The target is a transcriptional regulator from Verrucomicrobiota.

Target sequence: MAHKIRLKKVTIVGERVLYDDLIDLLKRHHVSGWTAKNVIGEGSRGVHASDWEGSNTQIYTLVTEQIADAIMDEIAALYFENWSVVVYSQDVEVLRGNKYQAQ

Starting minibinder sequence: GLIRLFAENPELLLDALEGMKTPEDVIRAARDILAAEDPELGEFVARKAKEKMDRFEADAARLGVEVDPEQVADLVRRLVVVSLRTHEREQAQ

Structure prediction before any mutation:
Amino acid sequence: MAHKIRLKKVTIVGERVLYDDLIDLLKRHHVSGWTAKNVIGEGSRGVHASDWEGSNTQIYTLVTEQIADAIMDEIAALYFENWSVVVYSQDVEVLRGNKYQAQ
Amino acid sequence: GLIRLFAENPELLLDALEGMKTPEDVIRAARDILAAEDPELGEFVARKAKEKMDRFEADAARLGVEVDPEQVADLVRRLVVVSLRTHEREQAQ
Repeated sequence: MAHKIRLKKVTIVGERVLYDDLIDLLKRHHVSGWTAKNVIGEGSRGVHASDWEGSNTQIYTLVTEQIADAIMDEIAALYFENWSVVVYSQDVEVLRGNKYQAQ
Repeated sequence: GLIRLFAENPELLLDALEGMKTPEDVIRAARDILAAEDPELGEFVARKAKEKMDRFEADAARLGVEVDPEQVADLVRRLVVVSLRTHEREQAQ
């Protein structure tokens, strides 16, 4: 029988020029992995020089609540003043979730 | 030190770079300002900002998107600041 564990899914959407910095941020928090894709945002088309196909990135990771809070705090501290970056978390249940606990 | 001051007060570095008209001048000025205290950090920040600027411009050119040079200079100023702040956080670990 599959074992469910509760985690946070942290999602970051930001300008693609920040991709490597955002991945490095996740690595500093010792996440077990991430998923990323290039995306286009409706607001990005109207307001920034980077408002074309693939101009933004969406990155998500599955982490504990403690790590999710730390990631969101650092993103706010580094990016919110000068960059168009969105970060949020969602409660999720995952099978084989122990591998996503970075403790 | 001057580097910690800029990392904790990024608007001071942004203001120091505001008068530069081209992205290349912004990178050069950022290198020089930081190199006054730490030449290796000046080179690191300049290299990172240039790499990101070059990728941005290559993508724009590939897609036929024209970008305003002043917008690119603003992007580069922000890239300099985030590169410095990221580096300082890594050194604090």

All structures and binding outcomes described here were predicted by computation rather than measured.

## Mutant 1: position 90

The swap Glu90 to Leu replaced a residue in binder helix 5 that lay against target Arg28 and formed a salt bridge with it. As long as it carried this swap alone, the binder was predicted to underperform the starting design, which remained the current lead. No reliable bound structure emerged. In this background, the salt bridge may have been hard to spare.

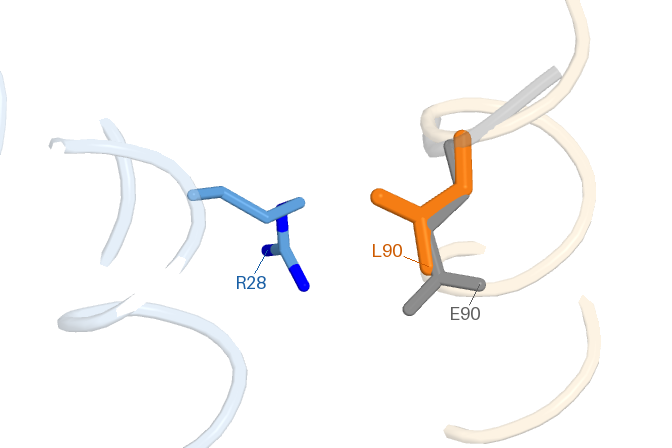
Glu90 to Leu is overlaid on the earlier pose near target Arg28, with the old side chain gray, the new one orange and the target blue. In every panel, a dashed line is a polar contact in that particular model; the description keeps to bonds found in a majority of the models.

## Mutant 2: positions 52 and 71

Lys52 to Ile, in helix 4, came with Gln71 to Glu, in helix 5. The lysine had paired with target Asp21, while the glutamine had no consistent partner. On this prediction, the swaps would make binding weaker. The binder's placement was uncertain, though losing a charge pair was a plausible cause.

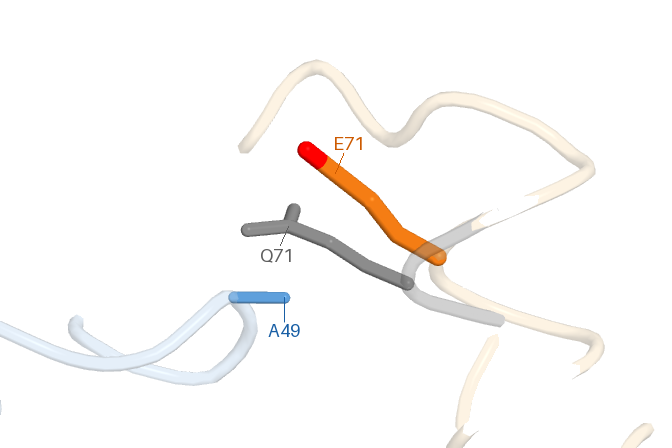
Gln71 to Glu is overlaid on the earlier pose near target Ala49.

## Mutant 3: positions 79 and 86

Leu79 to Phe and Thr86 to Tyr enlarged two side chains in helix 5. Leu79 had rested against target Val17 and Trp83, and Thr86 had grazed target Arg28, Leu78 and Tyr79. The predicted binding outcome, relative to the current lead, was a loss. The new contacts could not be established, but either ring may have crowded the interface.

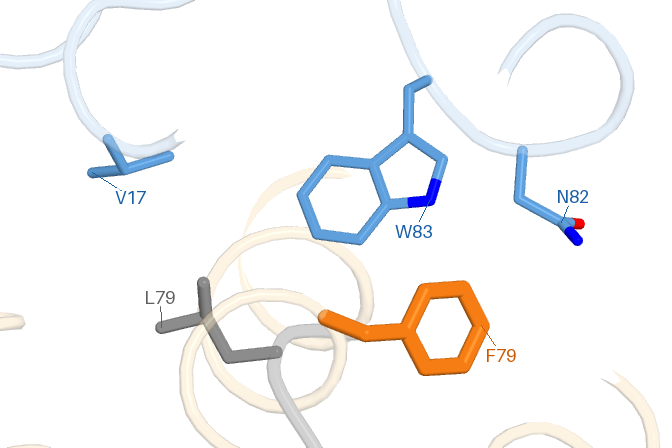
Leu79 to Phe is shown with target Val17, Asn82 and Trp83.

## Mutant 4: positions 59 and 63

Asp59 to Glu and Leu63 to Ala altered helix 4. Both old residues had touched target Trp52, and Asp59 had also formed a salt bridge with target Arg16. With these swaps, predicted binding improved, and the mutant became the current lead.

The new residues kept those contacts, and binder Arg62 no longer sat close to target Arg16. Less repulsion between the arginines may have helped, as may glutamate's longer reach, but neither swap was tested alone.

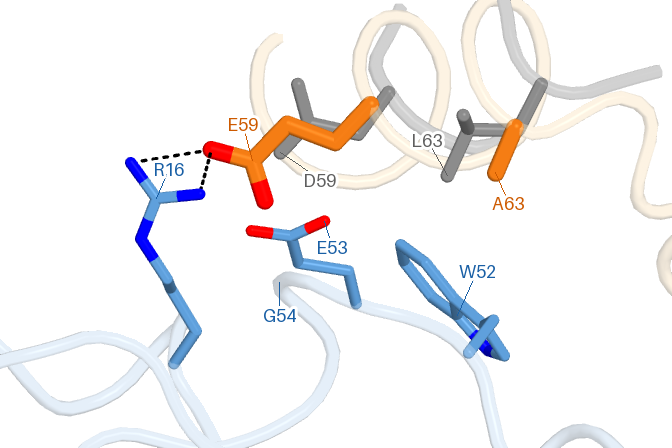
Asp59 to Glu and Leu63 to Ala are shown with target Arg16 and Trp52.

## Mutant 5: positions 59 and 93

Glu59 to Gln neutralized the residue contacting target Arg16 and Trp52, and Gln93 to Ser shortened the binder's terminal residue, which had brushed target Arg28. These swaps sent computed binding far down versus the current lead. No dependable pose was found. Glutamine resembles glutamate in shape but cannot form a salt bridge, making lost charge the likelier cause.

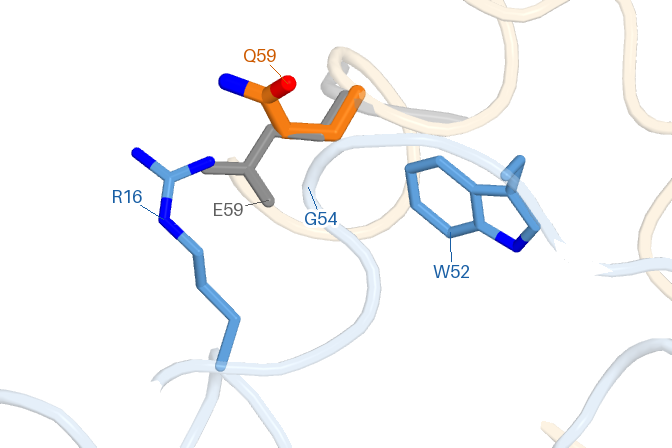
Glu59 to Gln is overlaid on the earlier pose near target Arg16 and Trp52.

## Mutant 6: positions 11, 71 and 83

Glu11 to Gln, in helix 2, joined Gln71 to Glu and Ser83 to Asp, in helix 5. Glu11 had sat near the similarly charged target Glu81, Gln71 had grazed target Val47, and Ser83 had no regular contact. Calculations indicated that the swaps favored complex formation, and all three entered the current lead.

Gln11 lightly touched target Glu81, Glu71 skimmed target Gly46 and Val47, and binder Val82 gained packing against target Asp21 and Trp83. Relief of repulsion at position 11 may have contributed, although Asp83 introduced a like charge near target Asp21.

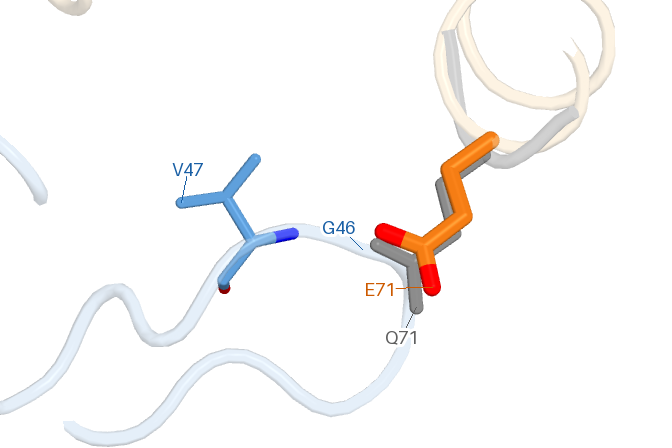
Gln71 to Glu is shown with target Gly46 and Val47.

## Mutant 7: positions 59 and 65

Glu59 to Phe came with Val65 to Asn. In the current lead, Glu59 only brushed target Arg16 and Trp52, while the loop residue Val65 packed against that tryptophan. As long as both swaps were included, the binder was expected to fall far short of the current lead. It could not be placed reliably. Losing either the negative charge or the loop's nonpolar contact could have been costly.

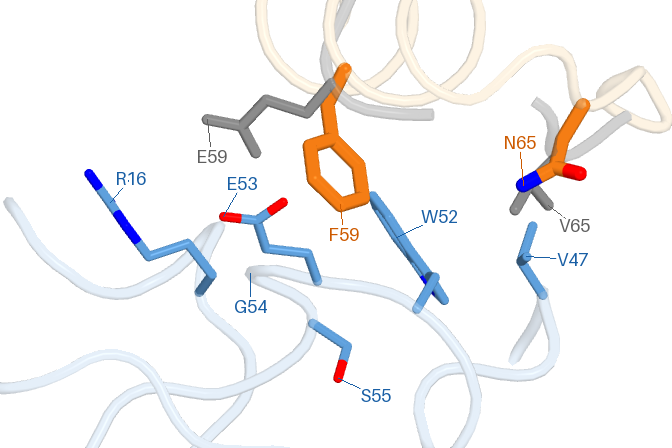
Glu59 to Phe and Val65 to Asn are overlaid on the earlier pose near target Arg16, Val47 and Trp52.

## Mutant 8: position 89

Arg89 to Tyr replaced a helix 5 residue that lay against target Glu74 and Leu78 and formed a salt bridge with the former. On this prediction, the swap would leave binding about the same, and it was not kept. Tyrosine preserved the packing without the bridge, suggesting that charge was dispensable here.

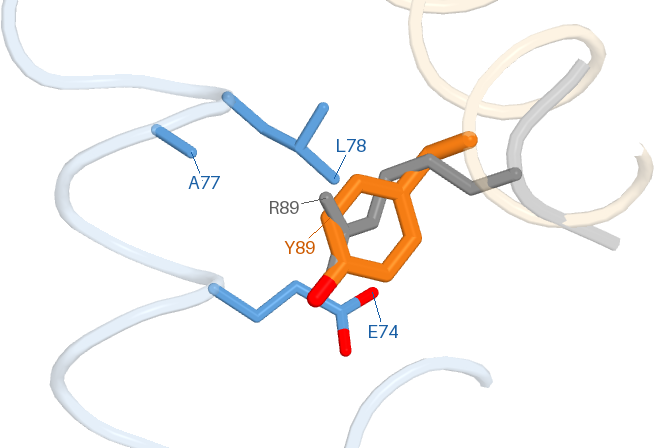
Arg89 to Tyr is shown with target Glu74, Ala77 and Leu78.

## Mutant 9: positions 52 and 63

Lys52 to Leu removed the charge paired with target Asp21, and Ala63 to Asn put a polar group where alanine had met target Trp52. Against the current lead, the modelled binding outcome was a loss.

Leu52 only grazed target Val17, and Asn63 scarcely reached target Trp52. Binder Lys48 picked up target Asp21 and binder Phe56 met target Val17 and Glu53, but binder Leu79 and Val82 lost some packing. The new contacts apparently did not compensate.

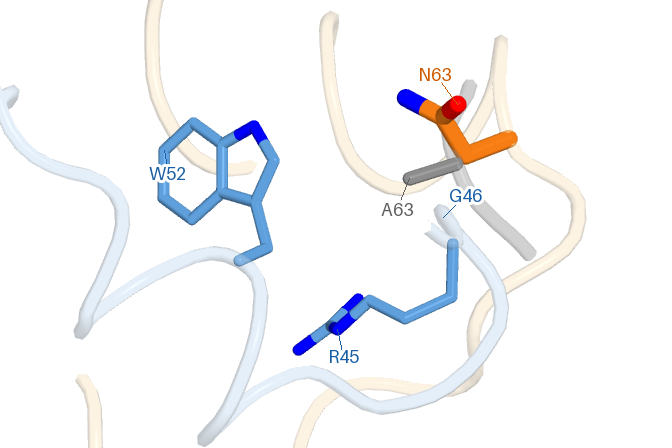
Ala63 to Asn is shown with target Arg45, Gly46 and Trp52.

## Mutant 10: position 75

Leu75 to Ala trimmed a helix 5 side chain that had leaned on target Trp83. With this swap, predicted binding held steady, and the current lead stayed.

Alanine made only glancing contact with target Val17, Val47 and Trp83, and binder Leu79 lost its packing against target Val17. Gains in helix 4 may have offset this, as binder Lys48 paired with target Asp24, and binder Lys52 and Arg55 settled against target Asp21 and Asp20, respectively.

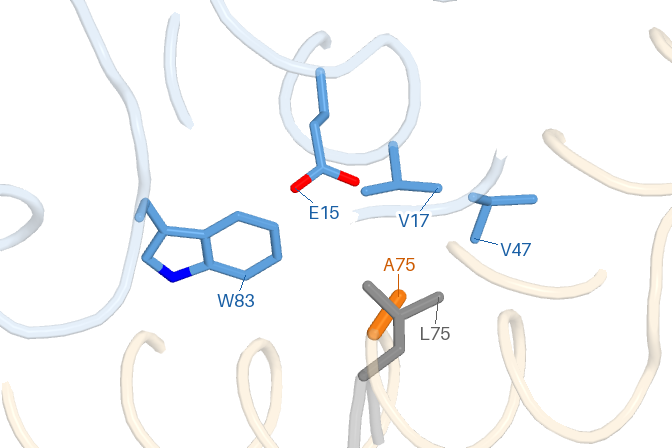
Leu75 to Ala is shown with target Val17, Val47 and Trp83.

## Mutant 11: position 59

Glu59 to Ser changed only the acidic residue that lightly touched target Arg16 and Trp52. This swap took predicted binding sharply down versus the current lead. Serine hydrogen-bonded to that arginine and packed against the tryptophan, so contacts alone did not explain the drop. Every mutant lacking an acid at position 59 fared much worse, suggesting that the charge itself mattered.

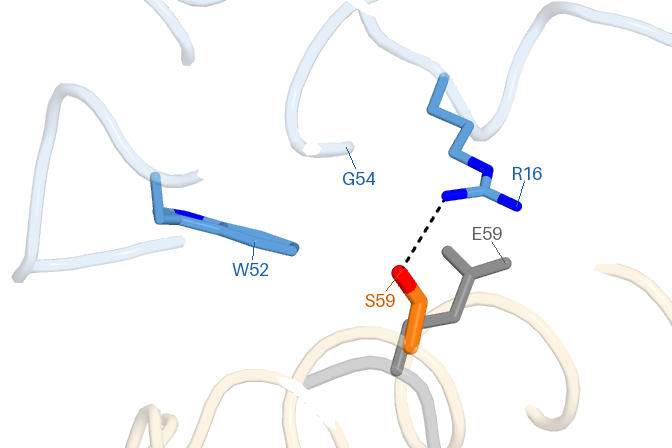
Glu59 to Ser is shown with target Arg16, Trp52 and Gly54.

## Mutant 12: positions 14, 52 and 78

Leu14 to Ile, Lys52 to Leu and Arg78 to Lys came together. Leu14, in helix 2, had grazed target Asn82, and Lys52 had paired with target Asp21. Arg78, in helix 5, had packed against target Arg45, Asn82 and Trp83 and hydrogen-bonded to the asparagine's backbone.

Calculations indicated that the swaps strongly disfavored complex formation relative to the current lead. No trustworthy pose emerged. Possible causes included the lost charge at position 52 and lysine's lack of arginine's flat, hydrogen-bonding head.

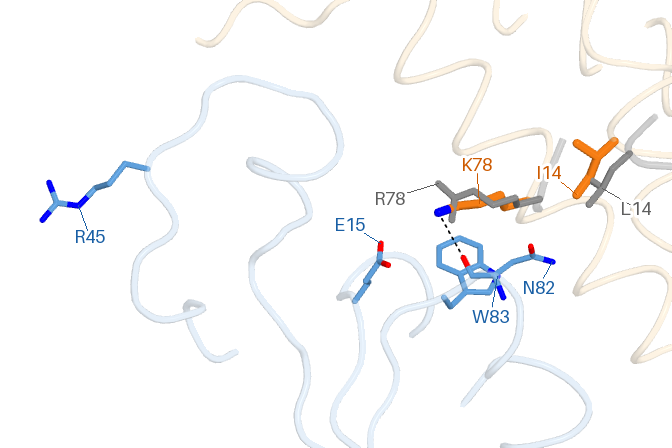
Arg78 to Lys and Leu14 to Ile are shown with target Glu15, Arg45, Asn82 and Trp83.

## Mutant 13: position 90

Glu90 to Leu was tried again, now in the current lead, where the glutamate still paired with target Arg28. With the swap included, the binder was predicted to outbind the current lead, and it took over.

Leucine packed against target Arg28. Binder Lys48 and Arg85 gained salt bridges to target Asp21 and Glu81, respectively, while binder Val82 lost its packing against that aspartate. The contrast with mutant 1 suggested that the intervening swaps had made the old bridge expendable.

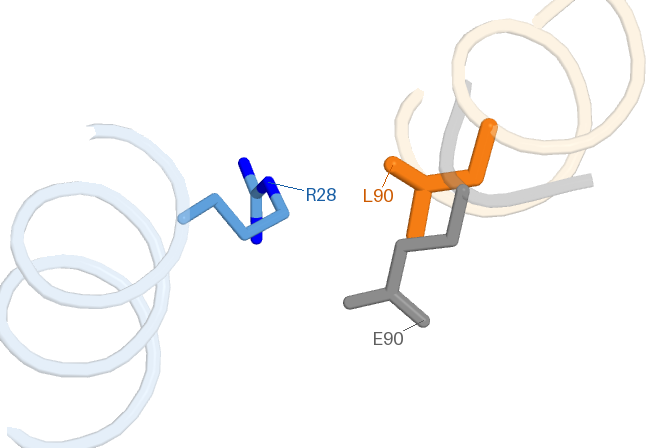
Glu90 to Leu is shown with target Arg28.

## Mutant 14: position 34

Leu34 to Ile changed a helix 3 residue with no lasting target contact. On this prediction, the swap would make binding stronger, and it joined the current lead. Isoleucine also stayed off the target. Binder Arg85 lost its hydrogen bond to the backbone of target Ala77, and binder Arg89 lost its bridge to target Glu74 and its packing against target Leu78. These contacts did not explain the gain.

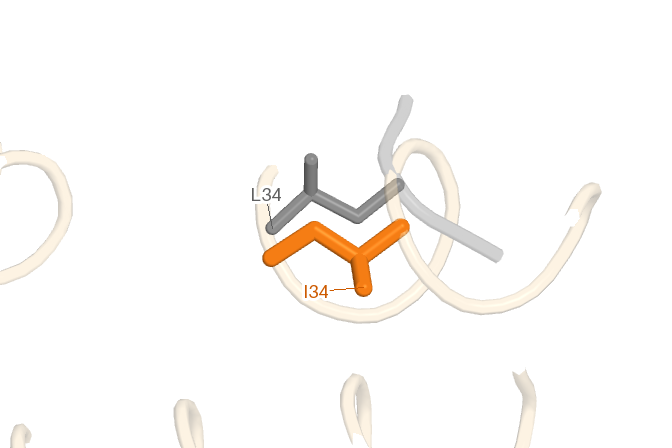
Leu34 to Ile is shown with no target residue close enough to draw.

## Mutant 15: positions 6 and 57

Phe6 to Leu, in helix 1, accompanied Glu57 to Leu, in helix 4. Neither old residue had consistently touched the target. The computed binding outcome against the current lead was a wash, and neither swap was kept. Both leucines stayed off the interface. The contacts lost in mutant 14 returned, perhaps balanced by reduced packing at binder Leu75 and Val82.

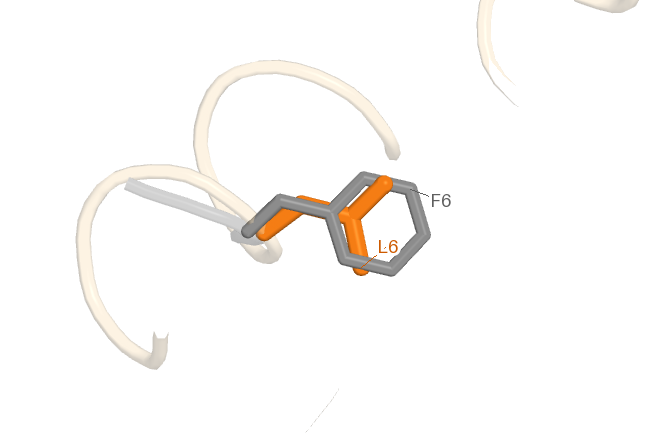
Phe6 to Leu is shown with no target residue close enough to draw.

## Mutant 16: positions 52 and 82

Lys52 to Arg changed a partner of target Asp21, and Val82 to Leu enlarged a helix 5 residue lying against target Tyr79 and Trp83. With these swaps, modelled binding improved, and both entered the current lead.

Arginine kept the salt bridge, Leu82 packed against target Asp21, Leu78 and Tyr79, and binder Arg89 regained target Leu78. Fuller packing with the charge preserved was a plausible reason, though the two swaps' contributions could not be separated.

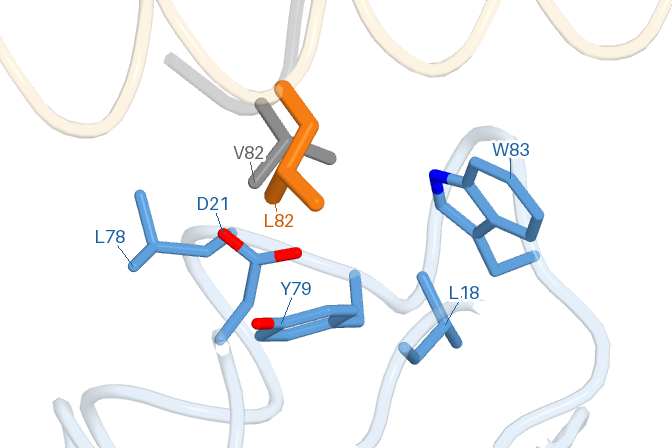
Val82 to Leu is shown with target Leu18, Asp21, Leu78, Tyr79 and Trp83.

## Mutant 17: positions 65 and 85

Val65 to Gly removed the loop side chain resting on target Trp52, and Arg85 to Asp reversed a helix 5 charge paired with target Glu81. These swaps drove predicted binding far below the current lead. Glycine made no stable contact, and Asp85 touched target Leu78 without the bridge. Lost packing, a looser loop and an acid near an acidic surface could each have contributed.

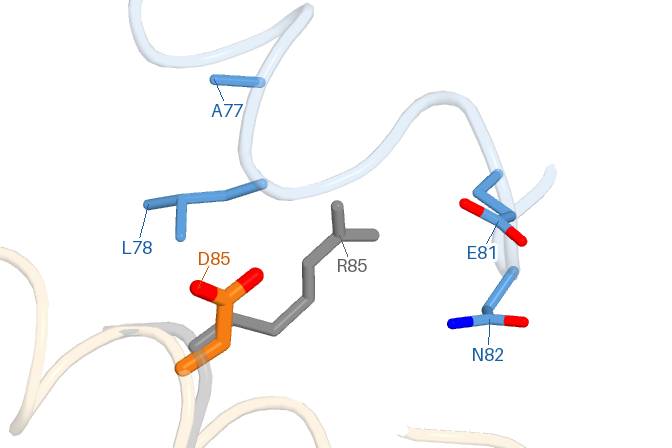
Arg85 to Asp is shown with target Ala77, Leu78, Glu81 and Asn82.

## What the predictions favored

Mutant 16 was the best design overall, with a confidently modelled interface and far better predicted binding than the start. Its new residues were Gln11, Ile34, Arg52, Glu59, Ala63, Glu71, Leu82, Asp83 and Leu90.

Final sequence: GLIRLFAENPQLLLDALEGMKTPEDVIRAARDIIAAEDPELGEFVARKAKERMDRFEAEAARAGVEVDPEEVADLVRRLVVLDLRTHERLQAQ

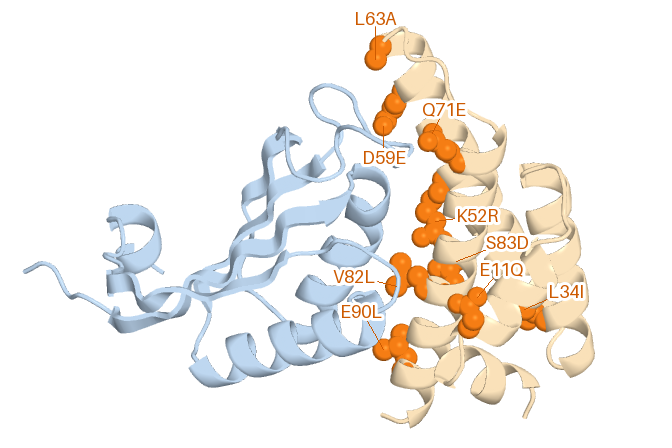
The final complex is shown with the target pale blue, the binder pale orange and the changed side chains as orange spheres.

Along binder helix 4, the predictions favored complementary charges: most clearly an acid at position 59 facing target Arg16, along with basic residues at 48, 52 and 55 facing target Asp21 and Asp20. Nonpolar binder residues Ala63 and Val65 suited target Trp52.

Along helix 5, the favored design placed leucines at 75 and 79 against target Val17 and Trp83, at 82 against target Leu78 and Tyr79, and, once earlier swaps were present, at 90 against target Arg28. Binder Arg78 engaged target Glu15, Asn82 and Trp83, and binder Arg85 paired with target Glu81. Binder position 75 tolerated alanine, and 89 tolerated tyrosine.

The predictions argued most directly against removing the binder's negative charge at 59. On the weaker evidence of combined swaps, they also disfavored nonpolar residues at 52, asparagine at 63, loss of valine at 65, lysine at 78, aromatic rings at 79 and 86, and an acid at 85.